# Reading a nanobody interface, substitution by substitution

The target is an Lrp/AsnC family transcriptional regulator, or possibly one domain of it, from an uncultured Duncaniella species. The binder is a 122-residue nanobody. Everything here is in silico: structures and binding outcomes are model predictions, not measurements.

Target sequence: KFEVEIIQKHLTVQMYDMAVLNAEKLECGFIAFCYLKLKQHTRENAMRIMEAVQNIPEIAECYNISGDYDFLLKIYTRDMKSYQKFLLRILGDLDCIGSLNSSFVLGEVKNTHLLPLPEQ

Starting nanobody: QVQLVESGGGLVQPGGSLRLSCAASGFDINDGYMGWYRQAPGKQRELVARFSYGEPPEYADSVKGRFTISGDNAKNTVYLQMNSLKPEDTAVYYCNAILQDPGNPNRVNVYWGQGTQVTVSS

Computed backbone of the complex, before any changes:
């Protein structure tokens, strides 16, 4: 009987290297934006994402967006290792997700709490 | 092109053992993050076991000490050894692979197998 423990590659070397360099500039932790694409673009799958994110503390913001992706998430974790664990958990726990593309915050250029009022 | 095929499920008495296999094609299992999930009727899919980068594999609390995830590079296959099986382990077991997109390293794609049924009953 032959059994071998799989030595898995790091999720992405470029992701890791960028996150390490950027961590020295962040005072409030590790910030990532995730573009999420559903396996199938159905109302049922979209509703599953909208419901699930309410109970996931790492997800601070979630937007249903147009274009090639279905949702944009703003995610806070302690570091890149925590982010990788978070990704693996979410991608396995929500079987309606087909793919995910991460972008890491390199610096905050502007952040205002004042929102424009909608016109009537 | 990427394909995951589970096998090894079946009917077993409580206390028995089964070994599930997930044969992968279209990619090298060393290039993916591999795991096992399960889904009982009327319940949501839940983690059973998965490999972690640079750390021991992660197991659900309910299977810790009884189940072991492993792999065989020569056969491009991932296994789940299930010992001391209980009726609550009854479910469809799914193989999962998370692969980095070769054209965009920040992008990952998720693949699932069709599942294999495990039934534990007297």
């Amino acid at each position: 009987k032959f059994e071998v423990e799989i030595i898995q590659k790091h999720l992405t070397v470029q992701m890791y290297d960028m996150a390490v360099l950027n961590a020295e500039k962040l005072e409030c932790g590790f910030i990532a934006f995730c573009y999420l694409k559903l396996k199938q673009h159905t109302r049922e799958n979209a509703m599953r994402i909208m419901e699930a994110v309410q109970n996931i503390p790492e997800i601070a913001e979630c937007y249903n967006i147009s274009g090639d992706y279905d949702f944009l998430l703003k995610i806070y974790t302690r570091d890149m290792k925590s982010y990788q664990k978070f990704l693996l958990r979410i991608l396995g726990d929500l079987d309606c997700i087909g793919s995910l593309n991460s972008s890491f915050v390199l610096g905050e250029v502007k952040n205002t709490h004042l929102l424009p009022l909608p016109e009537q | 092109q990427v394909q995951l095929v589970e096998s090894g499920g079946g009917l077993v008495q409580p206390g028995g053992s089964l070994r599930l296999s997930c044969a992968a094609s279209g990619f090298d299992i060393n290039d993916g993050y591999m795991g096992w999930y399960r889904q009982a009727p009327g319940k949501q899919r839940e983690l059973v076991a998965r490999f972690s980068y640079g750390e021991p594999p992660e197991y659900a609390d309910s299977v810790k000490g009884r189940f072991t995830i492993s792999g065989d590079n020569a056969k491009n296959t991932v296994y789940l050894q299930m010992n001391s099986l209980k009726p609550e382990d009854t479910a469809v077991y799914y193989c999962n692979a998370i692969l980095q997109d070769p054209g965009n390293p920040n992008r990952v794609n998720v693949y699932w197998g069709q599942g294999t049924q495990v039934t534990v009953s007297s």

Numbering runs sequentially along each chain, not by an antibody scheme.

The starting design lays CDR3 along a target strand, with its N106, V108 and V110 making backbone hydrogen bonds to target S102, L100 and G98, respectively. A target helix carrying L88, L91 and G92 meets binder Y33, Y37, R50, I98 and W112. Framework R45 forms a salt bridge with target D95, and CDR2 residue E55 pairs with target K81 and K85. CDR1 also reaches the target's N-terminal segment around I6 and Q8.

Each variant is made from, and compared with, the best design so far, called the baseline.

## 1. D to N at position 31 and V to L at position 108

This variant is a better predicted binder than the starting design. CDR1 position 31 has no stable target contact with either residue. In CDR3, leucine keeps valine's backbone bond and packing with target L100, and also reaches target L91. Elsewhere, binder R50 stops packing on target L88, and binder R107 on target N101.

Leucine's longer reach may explain the gain, but the substitutions arrive together, so neither can be credited alone. Both enter the baseline.

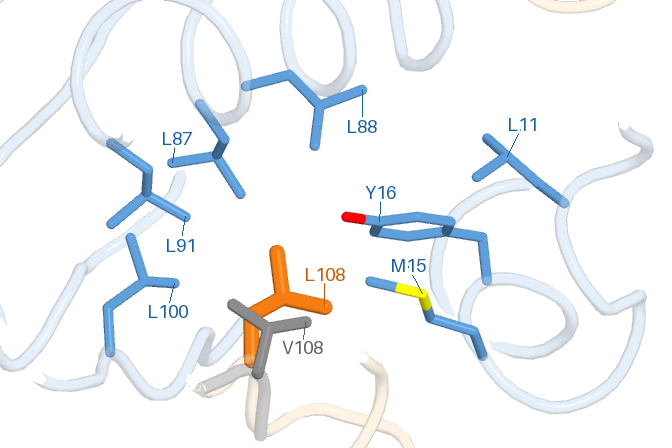
V to L at position 108 near target L87, L88, L91 and L100, with the old side chain gray, the new one orange and target residues blue. Dashes in these pictures mark polar contacts in a single prediction; only those that persist from model to model count as bonds in the text.

## 2. N to S at position 106

Serine here is predicted to weaken binding. In CDR3, asparagine holds target S102 both backbone to backbone and through its side chain. Serine keeps the backbone pairing, but its hydroxyl bonds to target N101 instead, and the pose shifts. It is probably too short to replace the amide's link to the target backbone. N106 stays.

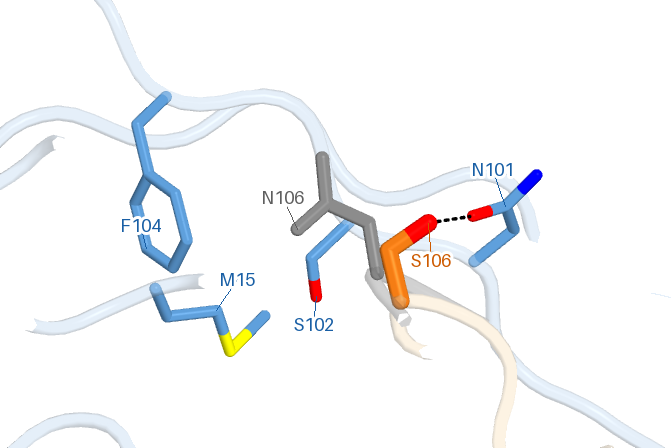
N to S at position 106, beside target N101, S102 and F104.

## 3. Y to P at position 33

The variant is a far poorer predicted binder. The CDR1 tyrosine rests against target L88, whereas with proline the model cannot place the nanobody with confidence, leaving no new contacts to interpret. Proline removes the aromatic ring and constrains the backbone, and either could be responsible. The baseline keeps Y33.

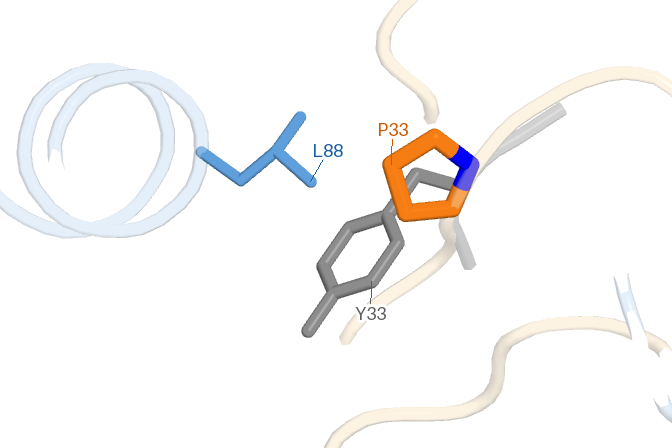
Y to P at position 33 near target L88, with the variant laid onto the baseline's pose.

## 4. L to I at position 108

Isoleucine underperforms in silico. It retains the backbone bond and packing with target L100 but loses leucine's contact with target L91. The pose shifts, and binder E55 loses its salt bridge to target K81. Although the residues are isomers, isoleucine branches closer to the backbone, a shape that may fit less well between helix and strand. Leucine is retained.

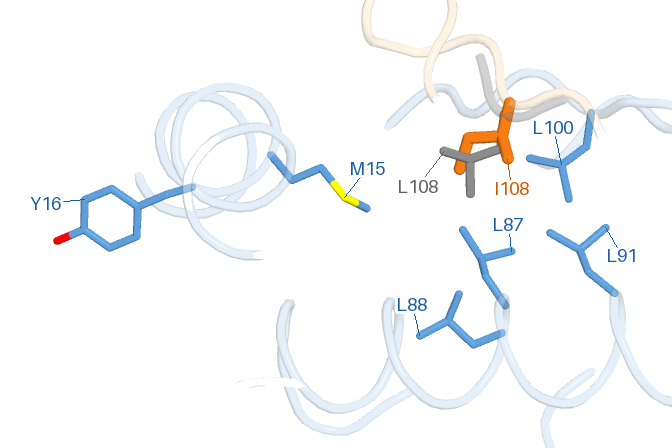
L to I at position 108, among target L87, L88, L91 and L100.

## 5. G to K at position 32

This substitution is predicted to weaken binding and is dropped. Neither the baseline's glycine nor the lysine holds a lasting target contact, so local contacts do not explain the result. The pose shifts, and binder N106 loses its side-chain bond to target S102. CDR1 may rely on glycine's conformational freedom.

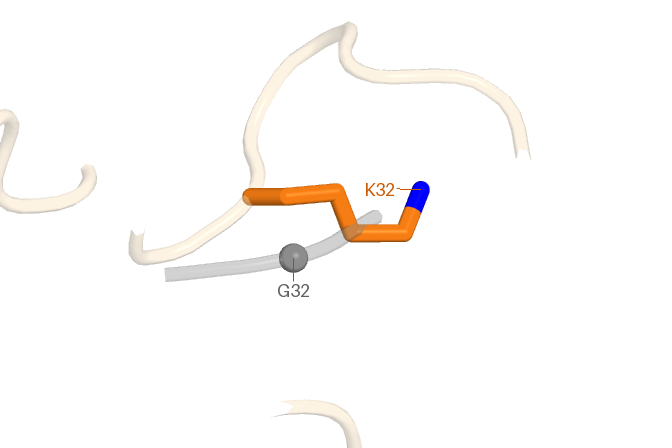
G to K at position 32, with no target residue close enough to be drawn.

## 6. R to M at position 50

Methionine makes a poorer predicted binder. The CDR2 arginine donates a hydrogen bond to the backbone of target L88. Methionine cannot, and instead lies against target K85 and L88 in a different pose. The new packing apparently fails to compensate, though the rearrangement makes it hard to blame the missing bond alone. R50 remains.

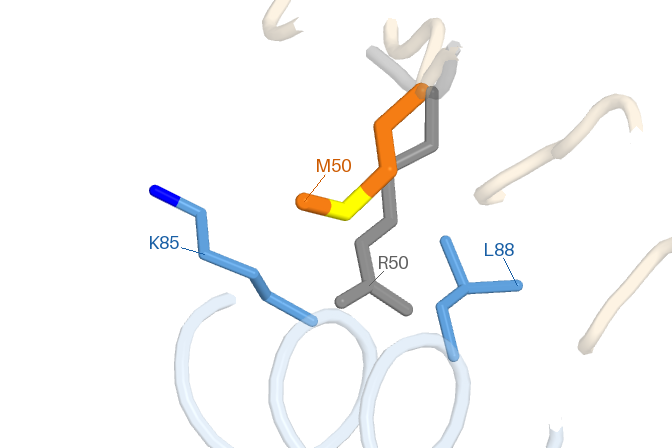
R to M at position 50 near target K85 and L88, with the baseline binder laid onto the new pose.

## 7. N to S at position 30

Predicted binding is essentially unchanged. The CDR1 asparagine only grazes target I7, and serine brushes target I6, I7, Q8 and H10 just as lightly. Binder Y53 gains packing on target K81, with no evident benefit. Such glancing contacts seem to contribute little, and the baseline keeps N30.

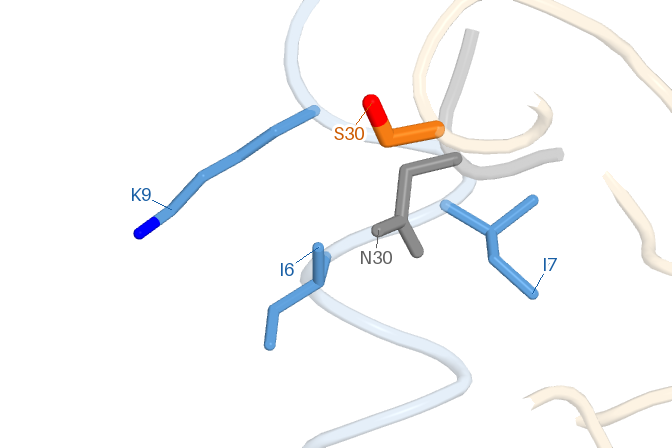
N to S at position 30, near target I6, I7 and K9.

## 8. V to N at position 110

Asparagine outperforms valine in silico. It preserves this CDR3 position's packing on target L91 and G98 and its backbone pairing with the latter, while adding hydrogen bonds to the backbone of target L91 and I97. As the pose shifts, binder R107 regains packing on target N101, and binder R50 loses its bond to target L88.

The amide probably satisfies exposed backbone groups where the target helix gives way to a loop, which valine's side chain cannot do. N110 joins the baseline.

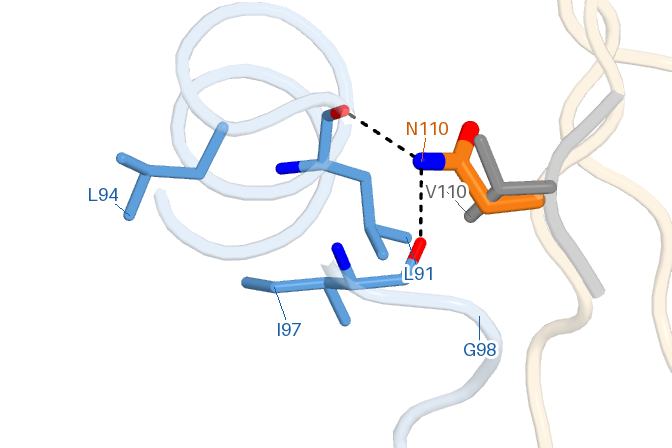
V to N at position 110, beside target L91, L94, I97 and G98.

## 9. S to A at position 52

The variant performs about as well as the baseline in silico. The CDR2 serine has a backbone hydrogen bond with target Q8, while alanine, in a shifted pose, has no persistent contact. That link to the N-terminal segment therefore looks dispensable. With nothing gained, S52 stays.

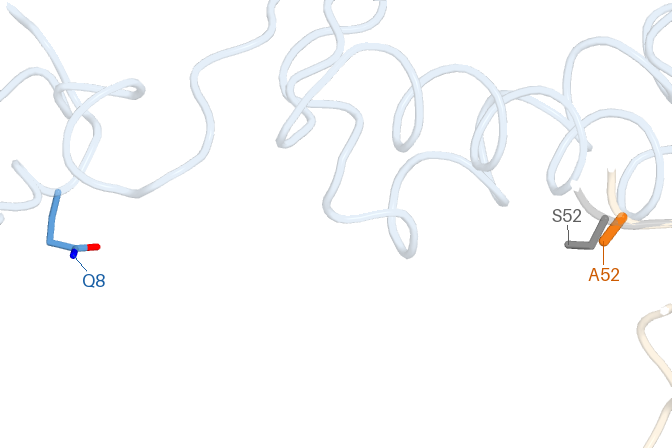
S to A at position 52, near target Q8.

## 10. N to H at position 109

Histidine leaves predicted binding about level. The CDR3 asparagine only skims target G98 and S99, whereas the ring settles against target S99. The pose shifts, restoring binder R50's bond to target L88 and binder L108's packing on target L100. These extra contacts bring no clear advantage, and histidine is not carried forward.

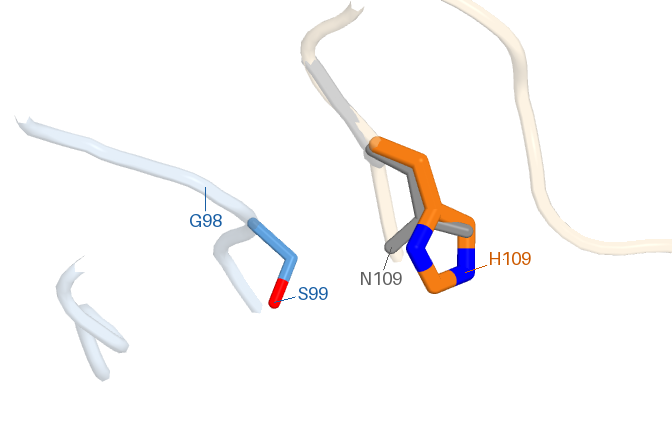
N to H at position 109, alongside target G98 and S99.

## 11. I to G at position 98

Glycine is predicted to weaken binding. The CDR3 isoleucine packs against target L88 and L91, but glycine makes only a faint contact with the latter. Binder L108 also loses its packing on target L87. Removing the side chain likely leaves this hydrophobic face of the helix poorly covered, so I98 is kept.

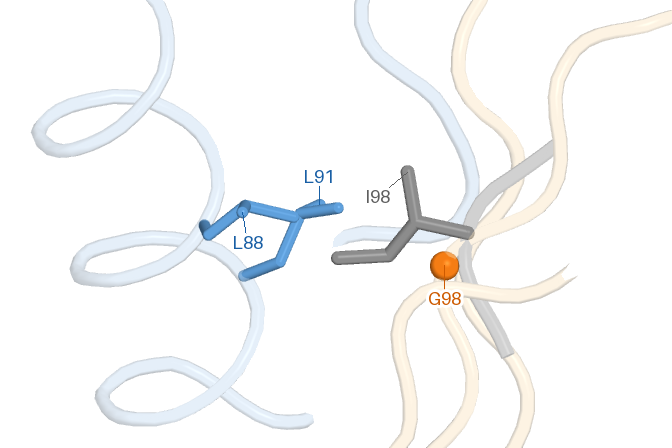
I to G at position 98, facing target L88 and L91.

## 12. R to V at position 107

This variant is a better predicted binder. The CDR3 arginine hydrogen-bonds to target Y69 and packs on target N101. Valine keeps only the packing, and the pose shifts, so the contacts alone do not explain the gain. One possibility is that valine, which favors extended backbones, steadies CDR3 along the target strand. V107 enters the baseline.

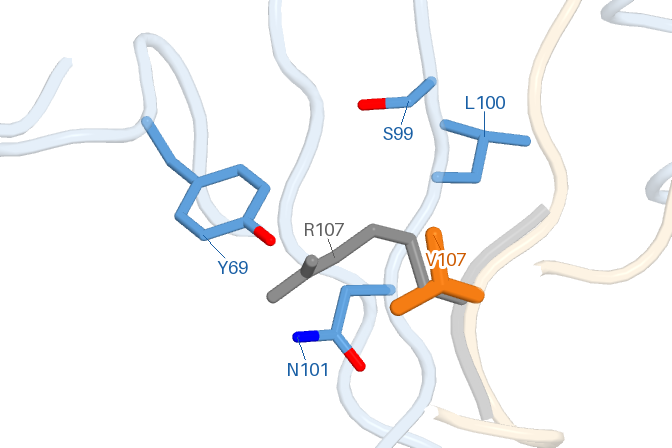
R to V at position 107, near target Y69, S99, L100 and N101.

## 13. I to L at position 98

Leucine underperforms in silico by a wide margin. Like isoleucine, it touches target L88 and L91, but the pose shifts and binder N106 loses its side-chain bond to target S102. New packing of binder R50, F51 and Y53 on target L88, I7 and K9, respectively, does not rescue it. Together with the glycine result, this suggests that the position needs isoleucine's shape as well as its bulk. I98 stays.

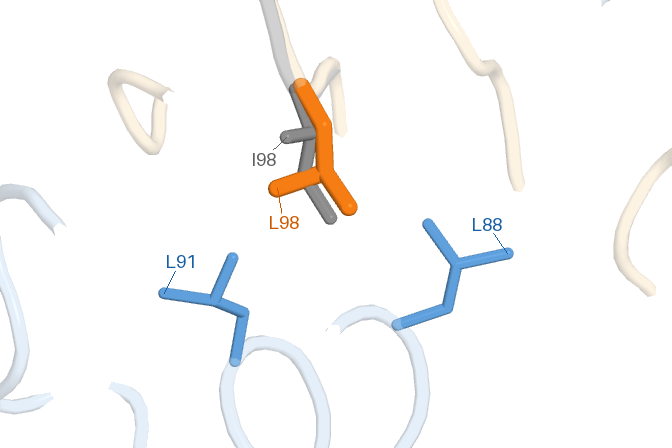
I to L at position 98 against target L88 and L91, with the baseline binder laid onto the new pose.

## 14. L to I at position 108, on the current baseline

With N110 and V107 present, isoleucine is again a poorer predicted binder. It keeps leucine's packing on target L87 and L91 and the backbone bond to target L100, even adding packing on target L11 and L100. However, the pose shifts and binder N106 loses its side-chain bond to target S102. Both isoleucine variants give up a polar contact elsewhere, suggesting that this shape unsettles the wider fit. L108 remains.

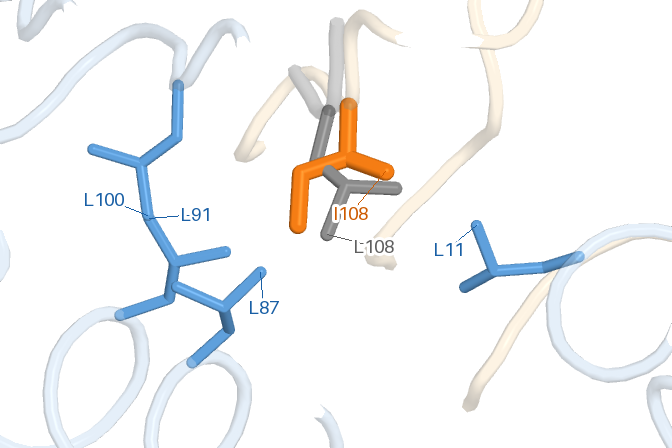
L to I at position 108 among target L11, L87, L91 and L100, with the baseline binder laid onto the new pose.

## 15. N to V at position 110

Restoring valine is predicted to weaken binding sharply. Packing on target L91 and G98 and the backbone pairing survive, but the side-chain bonds to the backbone of target L91 and I97 disappear. The pose shifts, and a regained salt bridge between binder E55 and target K81 does not make up the loss. This reinforces the inference from variant 8 that the amide's bonds matter, and N110 is kept.

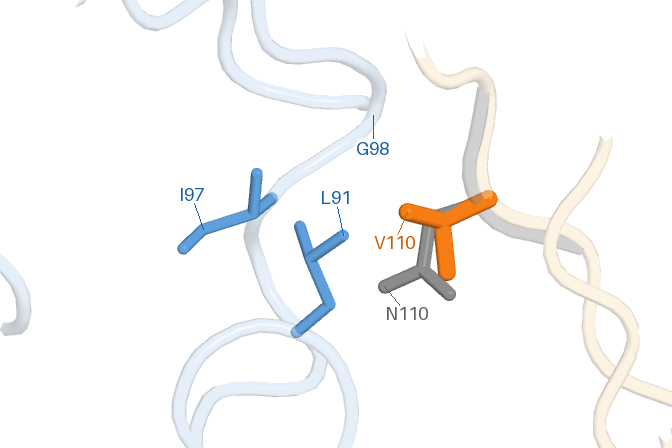
N to V at position 110 near target L91, I97 and G98, with the baseline binder laid onto the new pose.

## The final design

Variant 12 is the best overall, a far better predicted binder than the start, with a confidently modelled interface. It carries D to N at position 31, R to V at position 107, V to L at position 108 and V to N at position 110.

Final nanobody: QVQLVESGGGLVQPGGSLRLSCAASGFDINNGYMGWYRQAPGKQRELVARFSYGEPPEYADSVKGRFTISGDNAKNTVYLQMNSLKPEDTAVYYCNAILQDPGNPNVLNNYWGQGTQVTVSS

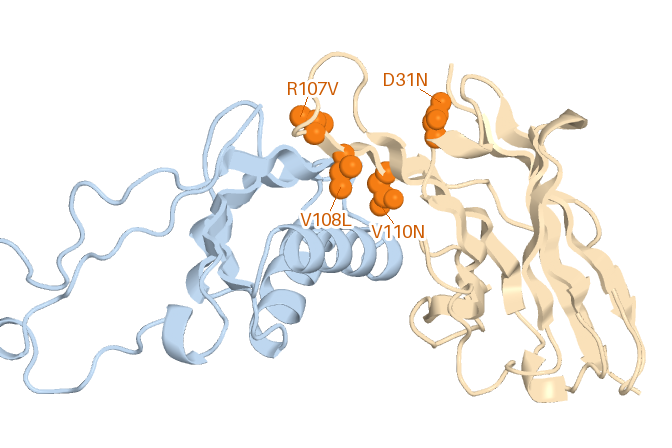
The whole final complex, with the target pale blue, the binder pale orange and side chains that differ from the start as orange spheres.

## What this target wants from a binder

The predictions favor a CDR3 that pairs with the target strand at G98, L100 and S102 while covering the helix at L87, L88 and L91. On the binder, that means hydrophobic side chains of particular shapes, isoleucine at 98 and leucine at 108, with compact valine preferred to arginine at 107. Asparagines at 106 and 110 supply amides that bond to the target backbone.

Around this core, binder Y33 rests on target L88, binder Y37 and W112 cover target G92, and binder R45 and E55 form salt bridges with target D95 and K85. Of these, only position 33 is tested. The substitutions tried at binder positions 30, 52 and 109 make little difference.

The predictions argue against proline at binder position 33, lysine at 32, methionine at 50, serine at 106, glycine at 98 and valine at 110. They also disfavor exchanging leucine and isoleucine at 98 or 108, even when the local contacts appear intact.